# Nanobody swaps against a bacterial plasmid stabilization protein

The target, a bacterial plasmid stabilization protein: MTYRVQITRAAAKTIQALDKPIRRRVLTAIEGLATNPRPHGCVKLTGHDAWRIRVGDYRIVYEIHDAVLLIIVIDAGHRREIYRD

The starting nanobody, numbered sequentially along the chain: QVQLQESGGGLVQAGGSLRLSCAASGRDANIVQTGWYRQAPGKEREFVATINILGGTLYADSVKGRFTISRDNAKNTVYLQMNSLKPEDTAVYYCAADRYVQLTYPDDEENYAYWGQGTQVTVSS

In silico complex, binder last:
């Protein structure tokens, strides 16, 4: 089962600004969501209909729409912020 | 509201070259996926090539090695360089665009929200 993967303009602009090596790794991880939308290490964000994976120092936030087999990447950002889980 | 304007079509001899341009304008000129489709008389519209702002490209097999899609980010304009043209390339060429990067299935025309009016390319023997 393969999901269609789309990236919002905002997330795409952030990804475009990454250095080439990390940009490549991020895009590879996003592409992998097409066949594995909930990979090991993914986290469902509390209070949101969204998921997060990590690639190096970056987090990728995305929506999963199972009924229509669609994934939308909505945010990409540096994870250096301190989190209190 | 996005408006797409194709230009650069015309008549060319077989073996020649043309460069098509697709300029996006309007309040939402932040287009991130742009592709080219073509339709010859009596045939279905078919995918030619597409490019996104991340540098990803895809080409139809029939044009690989002859056509090159490129993007001028400063002008929000996408180009299709068509080399080694054949009579089979004769068609109306349409620019299509969307506000989402189409990472999978970028050749599916249903993923493109905006379409130009088309420009004629005619390749003579």
């Amino acid at each position: 089962m393969t999901y269609r993967v789309q990236i919002t303009r905002a997330a795409a602009k952030t990804i475009q600004a990454l250095d080439k090596p990390i940009r490549r790794r991020v895009l590879t991880a996003i592409e992998g969501l097409a066949t594995n939308p909930r990979p090991h290490g993914c986290v469902k964000l509390t209070g949101h209909d969204a998921w997060r994976i990590r690639v190096g120092d970056y987090r990728i936030v995305y929506e999963i729409h199972d009924a229509v087999l669609l994934i939308i990447v909505i945010d990409a950002g540096h994870r250096r912020e301190i989190y209190r889980d | 509201q996005v408006q797409l304007q194709e230009s650069g079509g015309g008549l060319v001899q077989a073996g020649g070259s043309l460069r098509l341009s697709c300029a996006a304008s309007g309040r939402d000129a932040n287009i991130v996926q742009t592709g080219w489709y073509r339709q010859a008389p009596g045939k279905e519209r078919e995918f030619v090539a597409t490019i996104n702002i991340l540098g990803g490209t895809l080409y139809a097999d029939s044009v690989k090695g002859r056509f090159t899609i490129s993007r001028d980010n400063a002008k929000n304009t996408v180009y299709l360089q068509m080399n080694s043209l054949k009579p089979e390339d004769t068609a109306v060429y349409y620019c299509a665009a969307d506000r989402y990067v189409q990472l999978t299935y970028p050749d599916d025309e249903e993923n493109y929200a905006y379409w130009g009016q088309g420009t004629q390319v005619t390749v003579s023997s």

Every structure and every effect on binding here is a computational prediction, not a measurement.

## CDR1 and CDR2 at the target's helix

Round 1 swaps the binder's Asn30 to Gly, removing a CDR1 side chain that rests against target Arg9. The modelled interface improves, and this becomes the current lead. Gly30 only grazes Arg9, and binder Thr104 loses a backbone hydrogen bond with target Val5, so the contacts don't explain the gain.

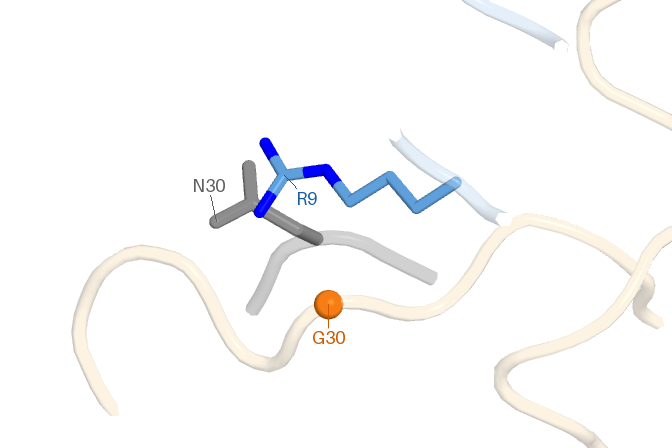
Asn30 to Gly beside target Arg9, with the old side chain in gray, the new residue in orange and the target in blue. The close-ups each come from a single predicted structure, whose polar contacts are dashed; only those that persist from model to model count as bonds in the text.

Round 2 changes Leu54 to Tyr in CDR2, where leucine lies against target Ala12, Ile15 and Gln16. Predicted affinity decreases, so Leu54 stays. Tyrosine keeps those contacts, reaches target Leu27 and hydrogen-bonds to the Ala12 backbone, but accommodating the ring may cost more than these additions return.

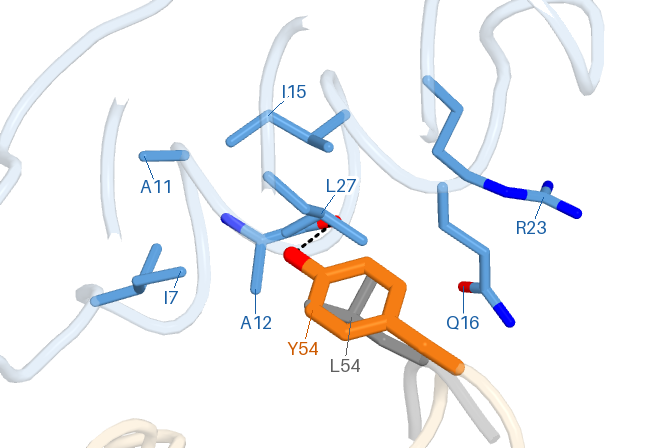
Leu54 to Tyr among target Ala12, Ile15, Gln16 and Leu27.

## The CDR3 strand pairing and its neighbors

Round 3 makes two CDR3 swaps, Arg99 to Asp and Leu103 to Phe. Arg99 just brushes target Ile7 and Arg9, while Leu103 pairs backbones with target Val5 and touches Val5, Ile30 and Glu31. The pair comes out ahead in the prediction, and both swaps carry forward.

Phe103 adds target Ile7 and Leu27 to leucine's contacts, and binder Thr104 regains its backbone bond with Val5. Asp99 only skims target Thr8 and Arg9. The ring probably fills a hydrophobic patch better, though reversing the charge near Arg9 could also matter, and neither swap is tested alone.

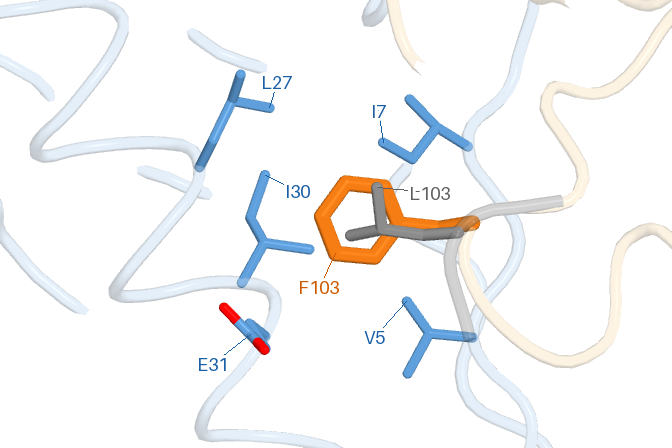
Leu103 to Phe with target Val5, Ile7, Leu27, Ile30 and Glu31.

Round 4 combines Ile53 to Val in CDR2 with Gln102 to Glu in CDR3. Ile53 sits against target Ala12, Lys13 and Gln16, and Gln102 touches and hydrogen-bonds to target Gln6. The combination is predicted to destabilize the complex badly and is dropped.

Val53 retains only a backbone hydrogen bond to Gln16. Glu102 still bonds to Gln6, but both it and binder Thr104 now lean on target Arg4. Thr104 loses its packing and backbone pairing with target Val5, and binder Phe103 loses target Ile30, suggesting that CDR3 has shifted.

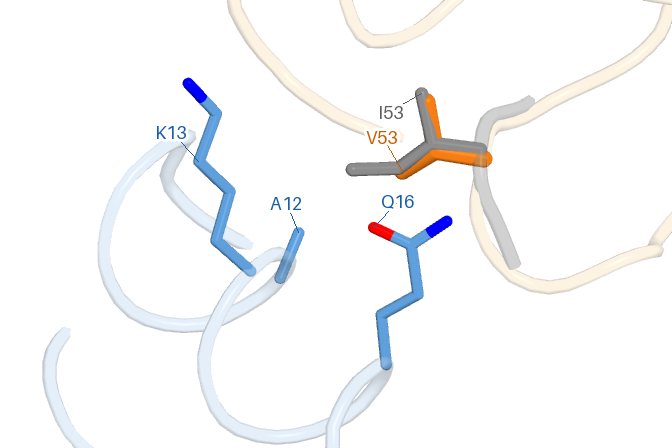
Ile53 to Val beside target Ala12, Lys13 and Gln16.

Round 5 swaps Val32 to Gln in CDR1, where valine leans on target Arg9. This is expected to hurt a great deal, and Val32 remains. The model finds no reliable placement for the binder, perhaps because a longer, polar side chain fits poorly against the arginine.

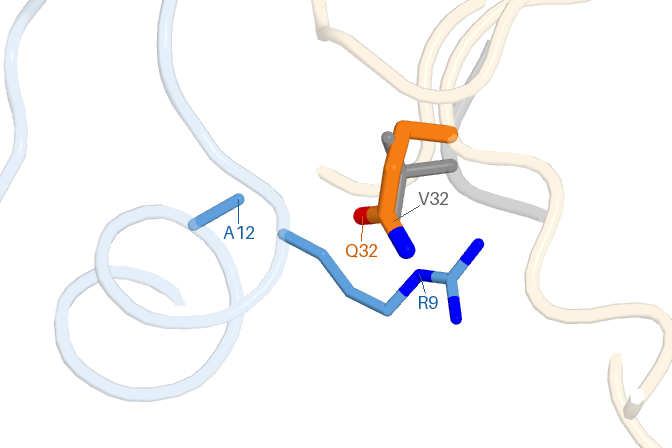
Val32 to Gln near target Arg9 and Ala12.

Round 6 changes the binder's Gly30 to Glu, where glycine hardly meets target Arg9. It comes out behind the current lead in the prediction. Yet Glu30 rests on Arg9, bonds to it through its own backbone and forms a salt bridge with target Lys13. Exposed salt bridges often yield little, and glycine's backbone freedom may be worth more to this loop.

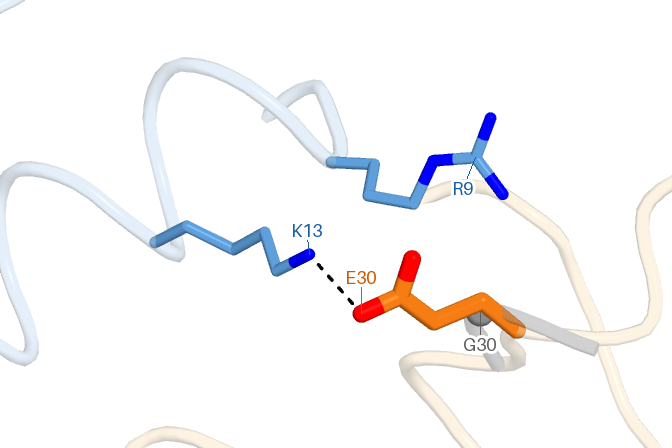
Gly30 to Glu with target Arg9 and Lys13.

Round 7 takes Tyr100 to Glu in CDR3, replacing a ring that lies across target Gln6, Ile7, Thr8 and Ile72. Predicted affinity decreases sharply, and the tyrosine is kept. No dependable bound structure emerges. A smaller, charged side chain is probably a poor cover for this partly hydrophobic surface.

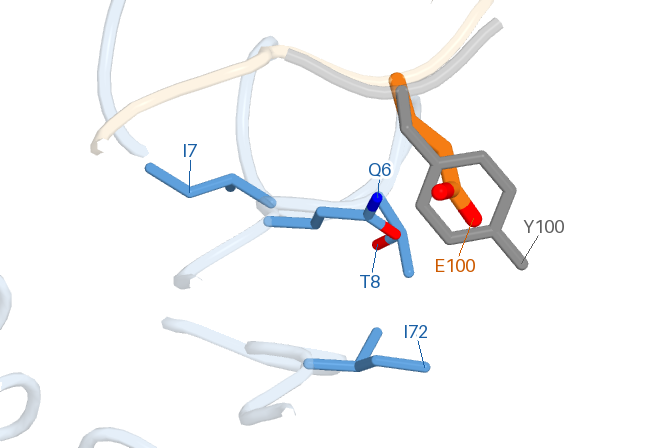
Tyr100 to Glu with target Gln6, Ile7, Thr8 and Ile72.

Round 8 tries the binder's Ile53 to Val alone, shortening the side chain that meets target Ala12, Lys13 and Gln16. The modelled interface deteriorates, so Ile53 stays. Valine keeps the backbone bond to Gln16 but seems too short to pack, and binder Asn111 loses a hydrogen bond to target Arg4. The drop is smaller than in round 4, suggesting that Gln102 to Glu adds to the damage there.

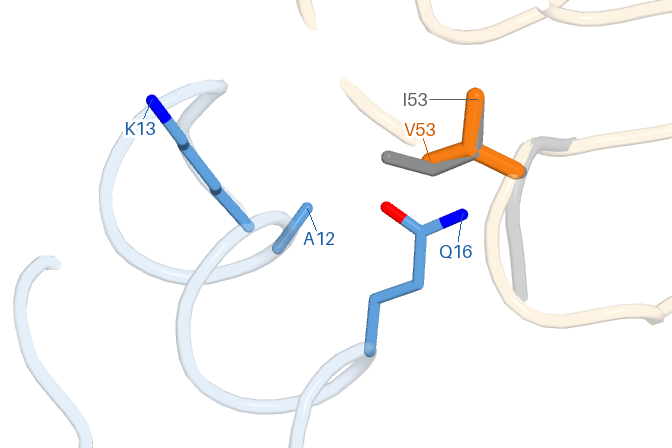
Ile53 to Val facing target Ala12, Lys13 and Gln16.

Round 9 swaps Thr104 to Met in CDR3. Threonine nestles against target Val5, pairs backbones with it and makes a further hydrogen bond to its main chain. The swap is predicted to destabilize the complex severely and is discarded. The binder cannot be placed with confidence, plausibly because methionine lacks the hydroxyl and the branched shape that favors a strand.

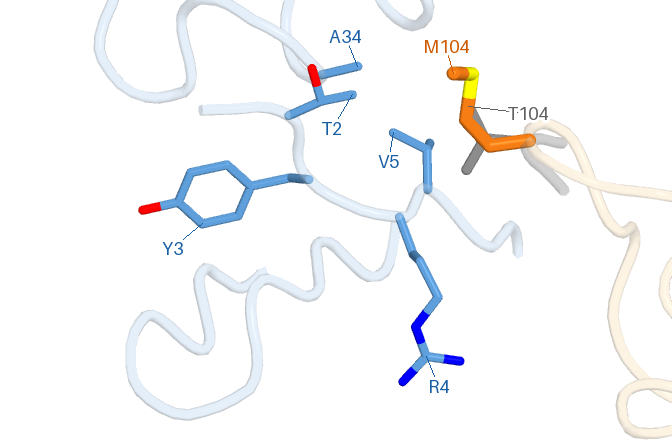
Thr104 to Met near target Tyr3, Arg4, Val5 and Ala34.

Round 10 changes the binder's Thr104 to Tyr, at the same contact with target Val5. It comes out far behind the current lead in the prediction, with no trustworthy docking. Tyrosine has a hydroxyl, but at the end of a bulky ring it probably cannot stand in for threonine's.

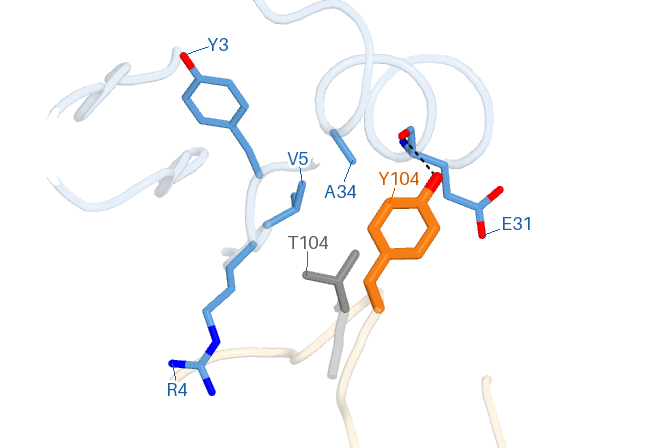
Thr104 to Tyr near target Arg4, Val5, Glu31 and Ala34.

## Around target Arg9 and Ala12

Round 11 pairs Gly30 to Asp with Val32 to Gly in CDR1, where Gly30 grazes target Arg9 and Val32 rests on it. Together they are expected to hurt, and neither is kept. Asp30 touches target Arg9 and Lys13, with a backbone hydrogen bond to the former and a salt bridge to the latter, while Gly32 makes no lasting contact. Lost valine packing, lost flexibility at position 30, or both could be responsible.

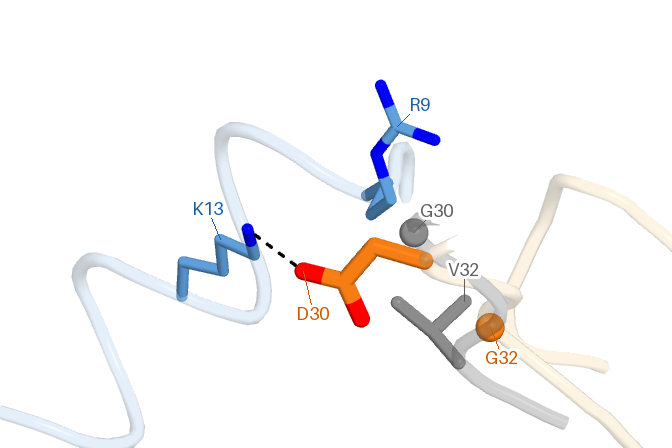
Gly30 to Asp and Val32 to Gly with target Arg9 and Lys13.

Round 12 combines the binder's Ile53 to Trp and Thr104 to His. The isoleucine covers target Ala12, Lys13 and Gln16, and the threonine bonds with target Val5. Predicted affinity decreases steeply, leaving the current lead unchanged. There is no reliable structure to inspect. Either ring could crowd its site, and rounds 9 and 10 suggest that losing Thr104 might be enough.

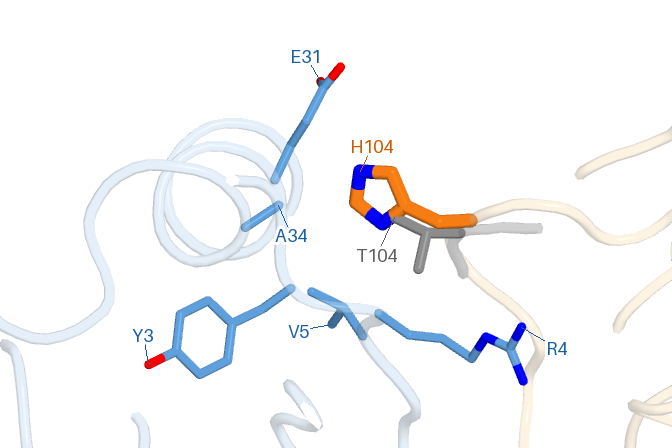
Thr104 to His near target Arg4, Val5, Glu31 and Ala34.

Round 13 swaps Leu54 to Met, at the CDR2 contact with target Ala12, Ile15 and Gln16. The modelled interface deteriorates, and leucine is retained. Methionine keeps Ala12 and Ile15 but trades Gln16 for target Leu27. As with tyrosine, reaching farther seems less useful than leucine's compact fit.

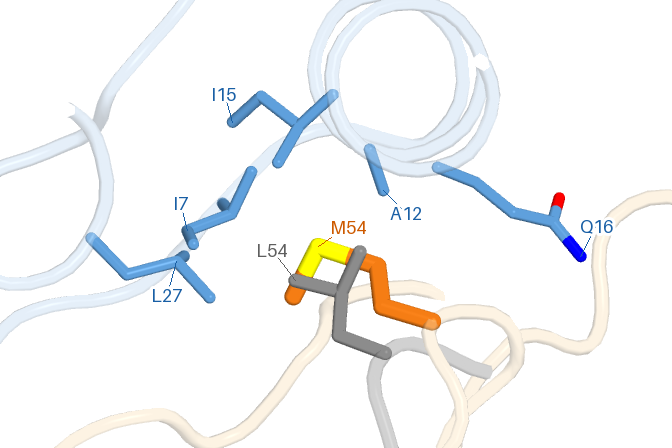
Leu54 to Met among target Ala12, Ile15, Gln16 and Leu27.

Round 14 changes Val101 to Tyr in CDR3, where valine touches target Ile7 and pairs with its backbone. This is expected to hurt heavily, so Val101 stays. The model settles on no convincing complex, possibly because the ring holds the two backbones apart.

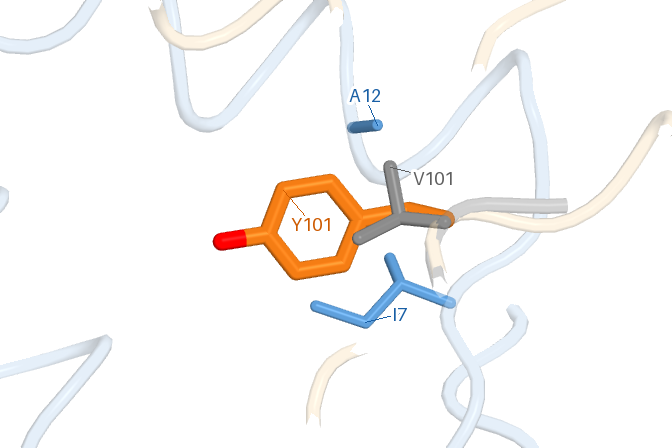
Val101 to Tyr beside target Ile7 and Ala12.

Round 15 revisits Leu54 to Tyr on a binder that now carries Asp99 and Phe103, with leucine still against target Ala12, Ile15 and Gln16. It comes out far behind in the prediction and is set aside. Unlike in round 2, no reliable placement appears. Tyr54 and Phe103 can each reach target Leu27, so the rings may compete for space.

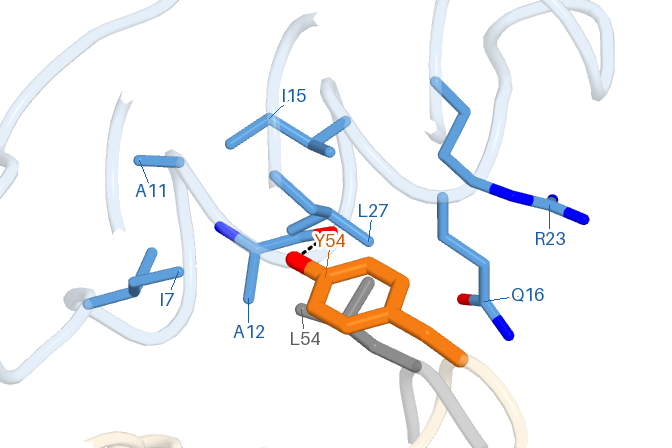
Leu54 to Tyr with target Ile7, Ala12, Ile15, Gln16 and Leu27.

## Target Arg4 and Gln16

Round 16 swaps Asn111 to Tyr in CDR3, where asparagine hydrogen-bonds to target Arg4. Predicted affinity increases greatly, making this the current lead. Tyr111 lies against Arg4, the backbones of binder Thr104 and Tyr105 gain hydrogen bonds to that arginine, and Tyr105 also reaches target Thr2. The ring may hold Arg4 in place for the rest of the loop, perhaps through a cation–π interaction.

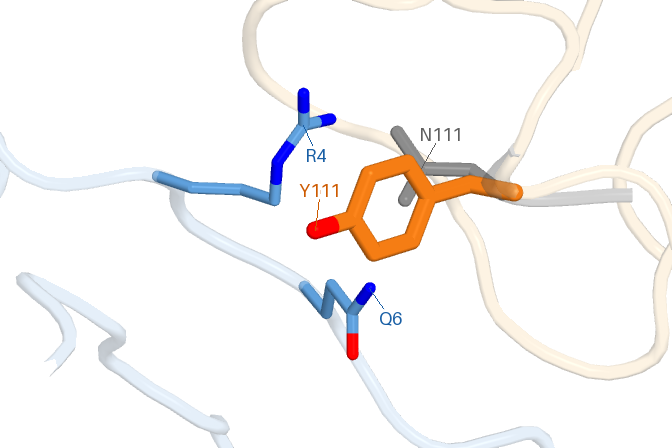
Asn111 to Tyr with target Arg4 and Gln6.

Round 17 changes the binder's Ile53 to Leu, where isoleucine meets target Ala12, Lys13 and Gln16. Predicted affinity is about the same, and the current lead keeps Ile53. Leucine reproduces the packing and the backbone bond to Gln16, so an aliphatic side chain of equal size appears to serve equally well.

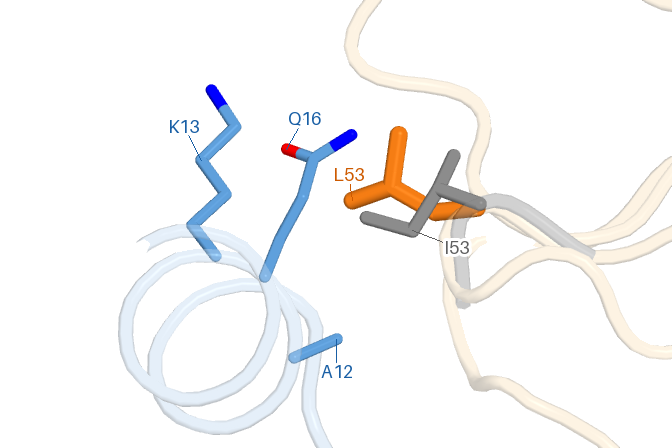
Ile53 to Leu beside target Ala12, Lys13 and Gln16.

Round 18 takes the binder's Ile53 to His, against those same target residues. The modelled interface deteriorates markedly, and the swap is dropped. Histidine keeps only the backbone bond to target Gln16. Its flat, polar ring probably matches poorly with the alanine and the hydrocarbon stems of lysine and glutamine.

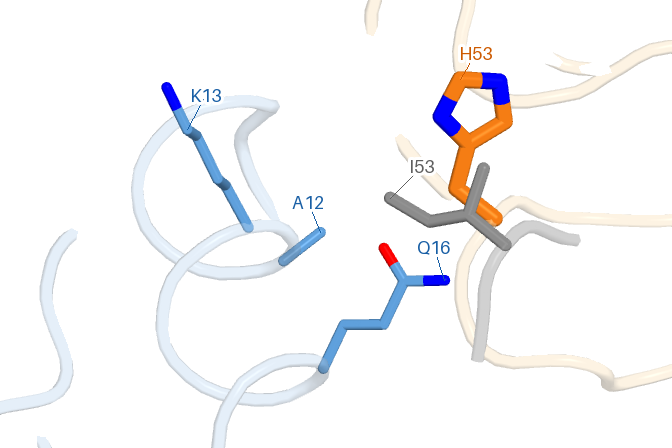
Ile53 to His beside target Ala12, Lys13 and Gln16.

## The whole interface

The best design in the series comes from round 16 and carries Asn30 to Gly, Arg99 to Asp, Leu103 to Phe and Asn111 to Tyr. It comes out far ahead of the start in the prediction, with a confidently modelled interface.

Its sequence: QVQLQESGGGLVQAGGSLRLSCAASGRDAGIVQTGWYRQAPGKEREFVATINILGGTLYADSVKGRFTISRDNAKNTVYLQMNSLKPEDTAVYYCAADDYVQFTYPDDEEYYAYWGQGTQVTVSS

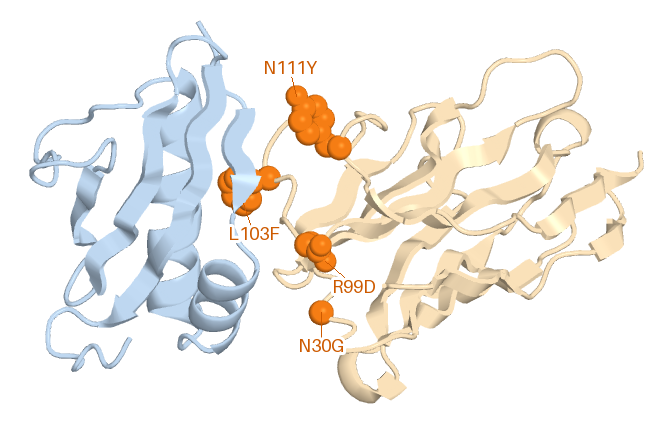
The final complex, with the target pale blue, the binder pale orange and side chains that differ from the start as orange spheres.

The predictions favor a CDR3 that runs along the target's strand, pairing backbones with target Val5 and Ile7. On the binder, that means small, branched residues at Val101 and Thr104, and probably a neutral Gln102. Aromatic rings surround this pairing: Tyr100 over target Gln6, Thr8 and Ile72, Phe103 in the patch around target Leu27 and Ile30, and Tyr111 on target Arg4, which binder Tyr105 and Asp108 also engage. The support for Phe103 is shared with Asp99.

Against the helix, the predictions favor Ile or Leu at binder position 53, Leu at 54, Val at 32 and Gly at 30. They disfavor larger side chains at 54, 101 and 104, a shorter one at 53, and polar replacements at 32, 53 and 100. Extra contacts alone are a poor guide, since neither a salt bridge from position 30 nor a longer reach from 54 comes with higher predicted affinity.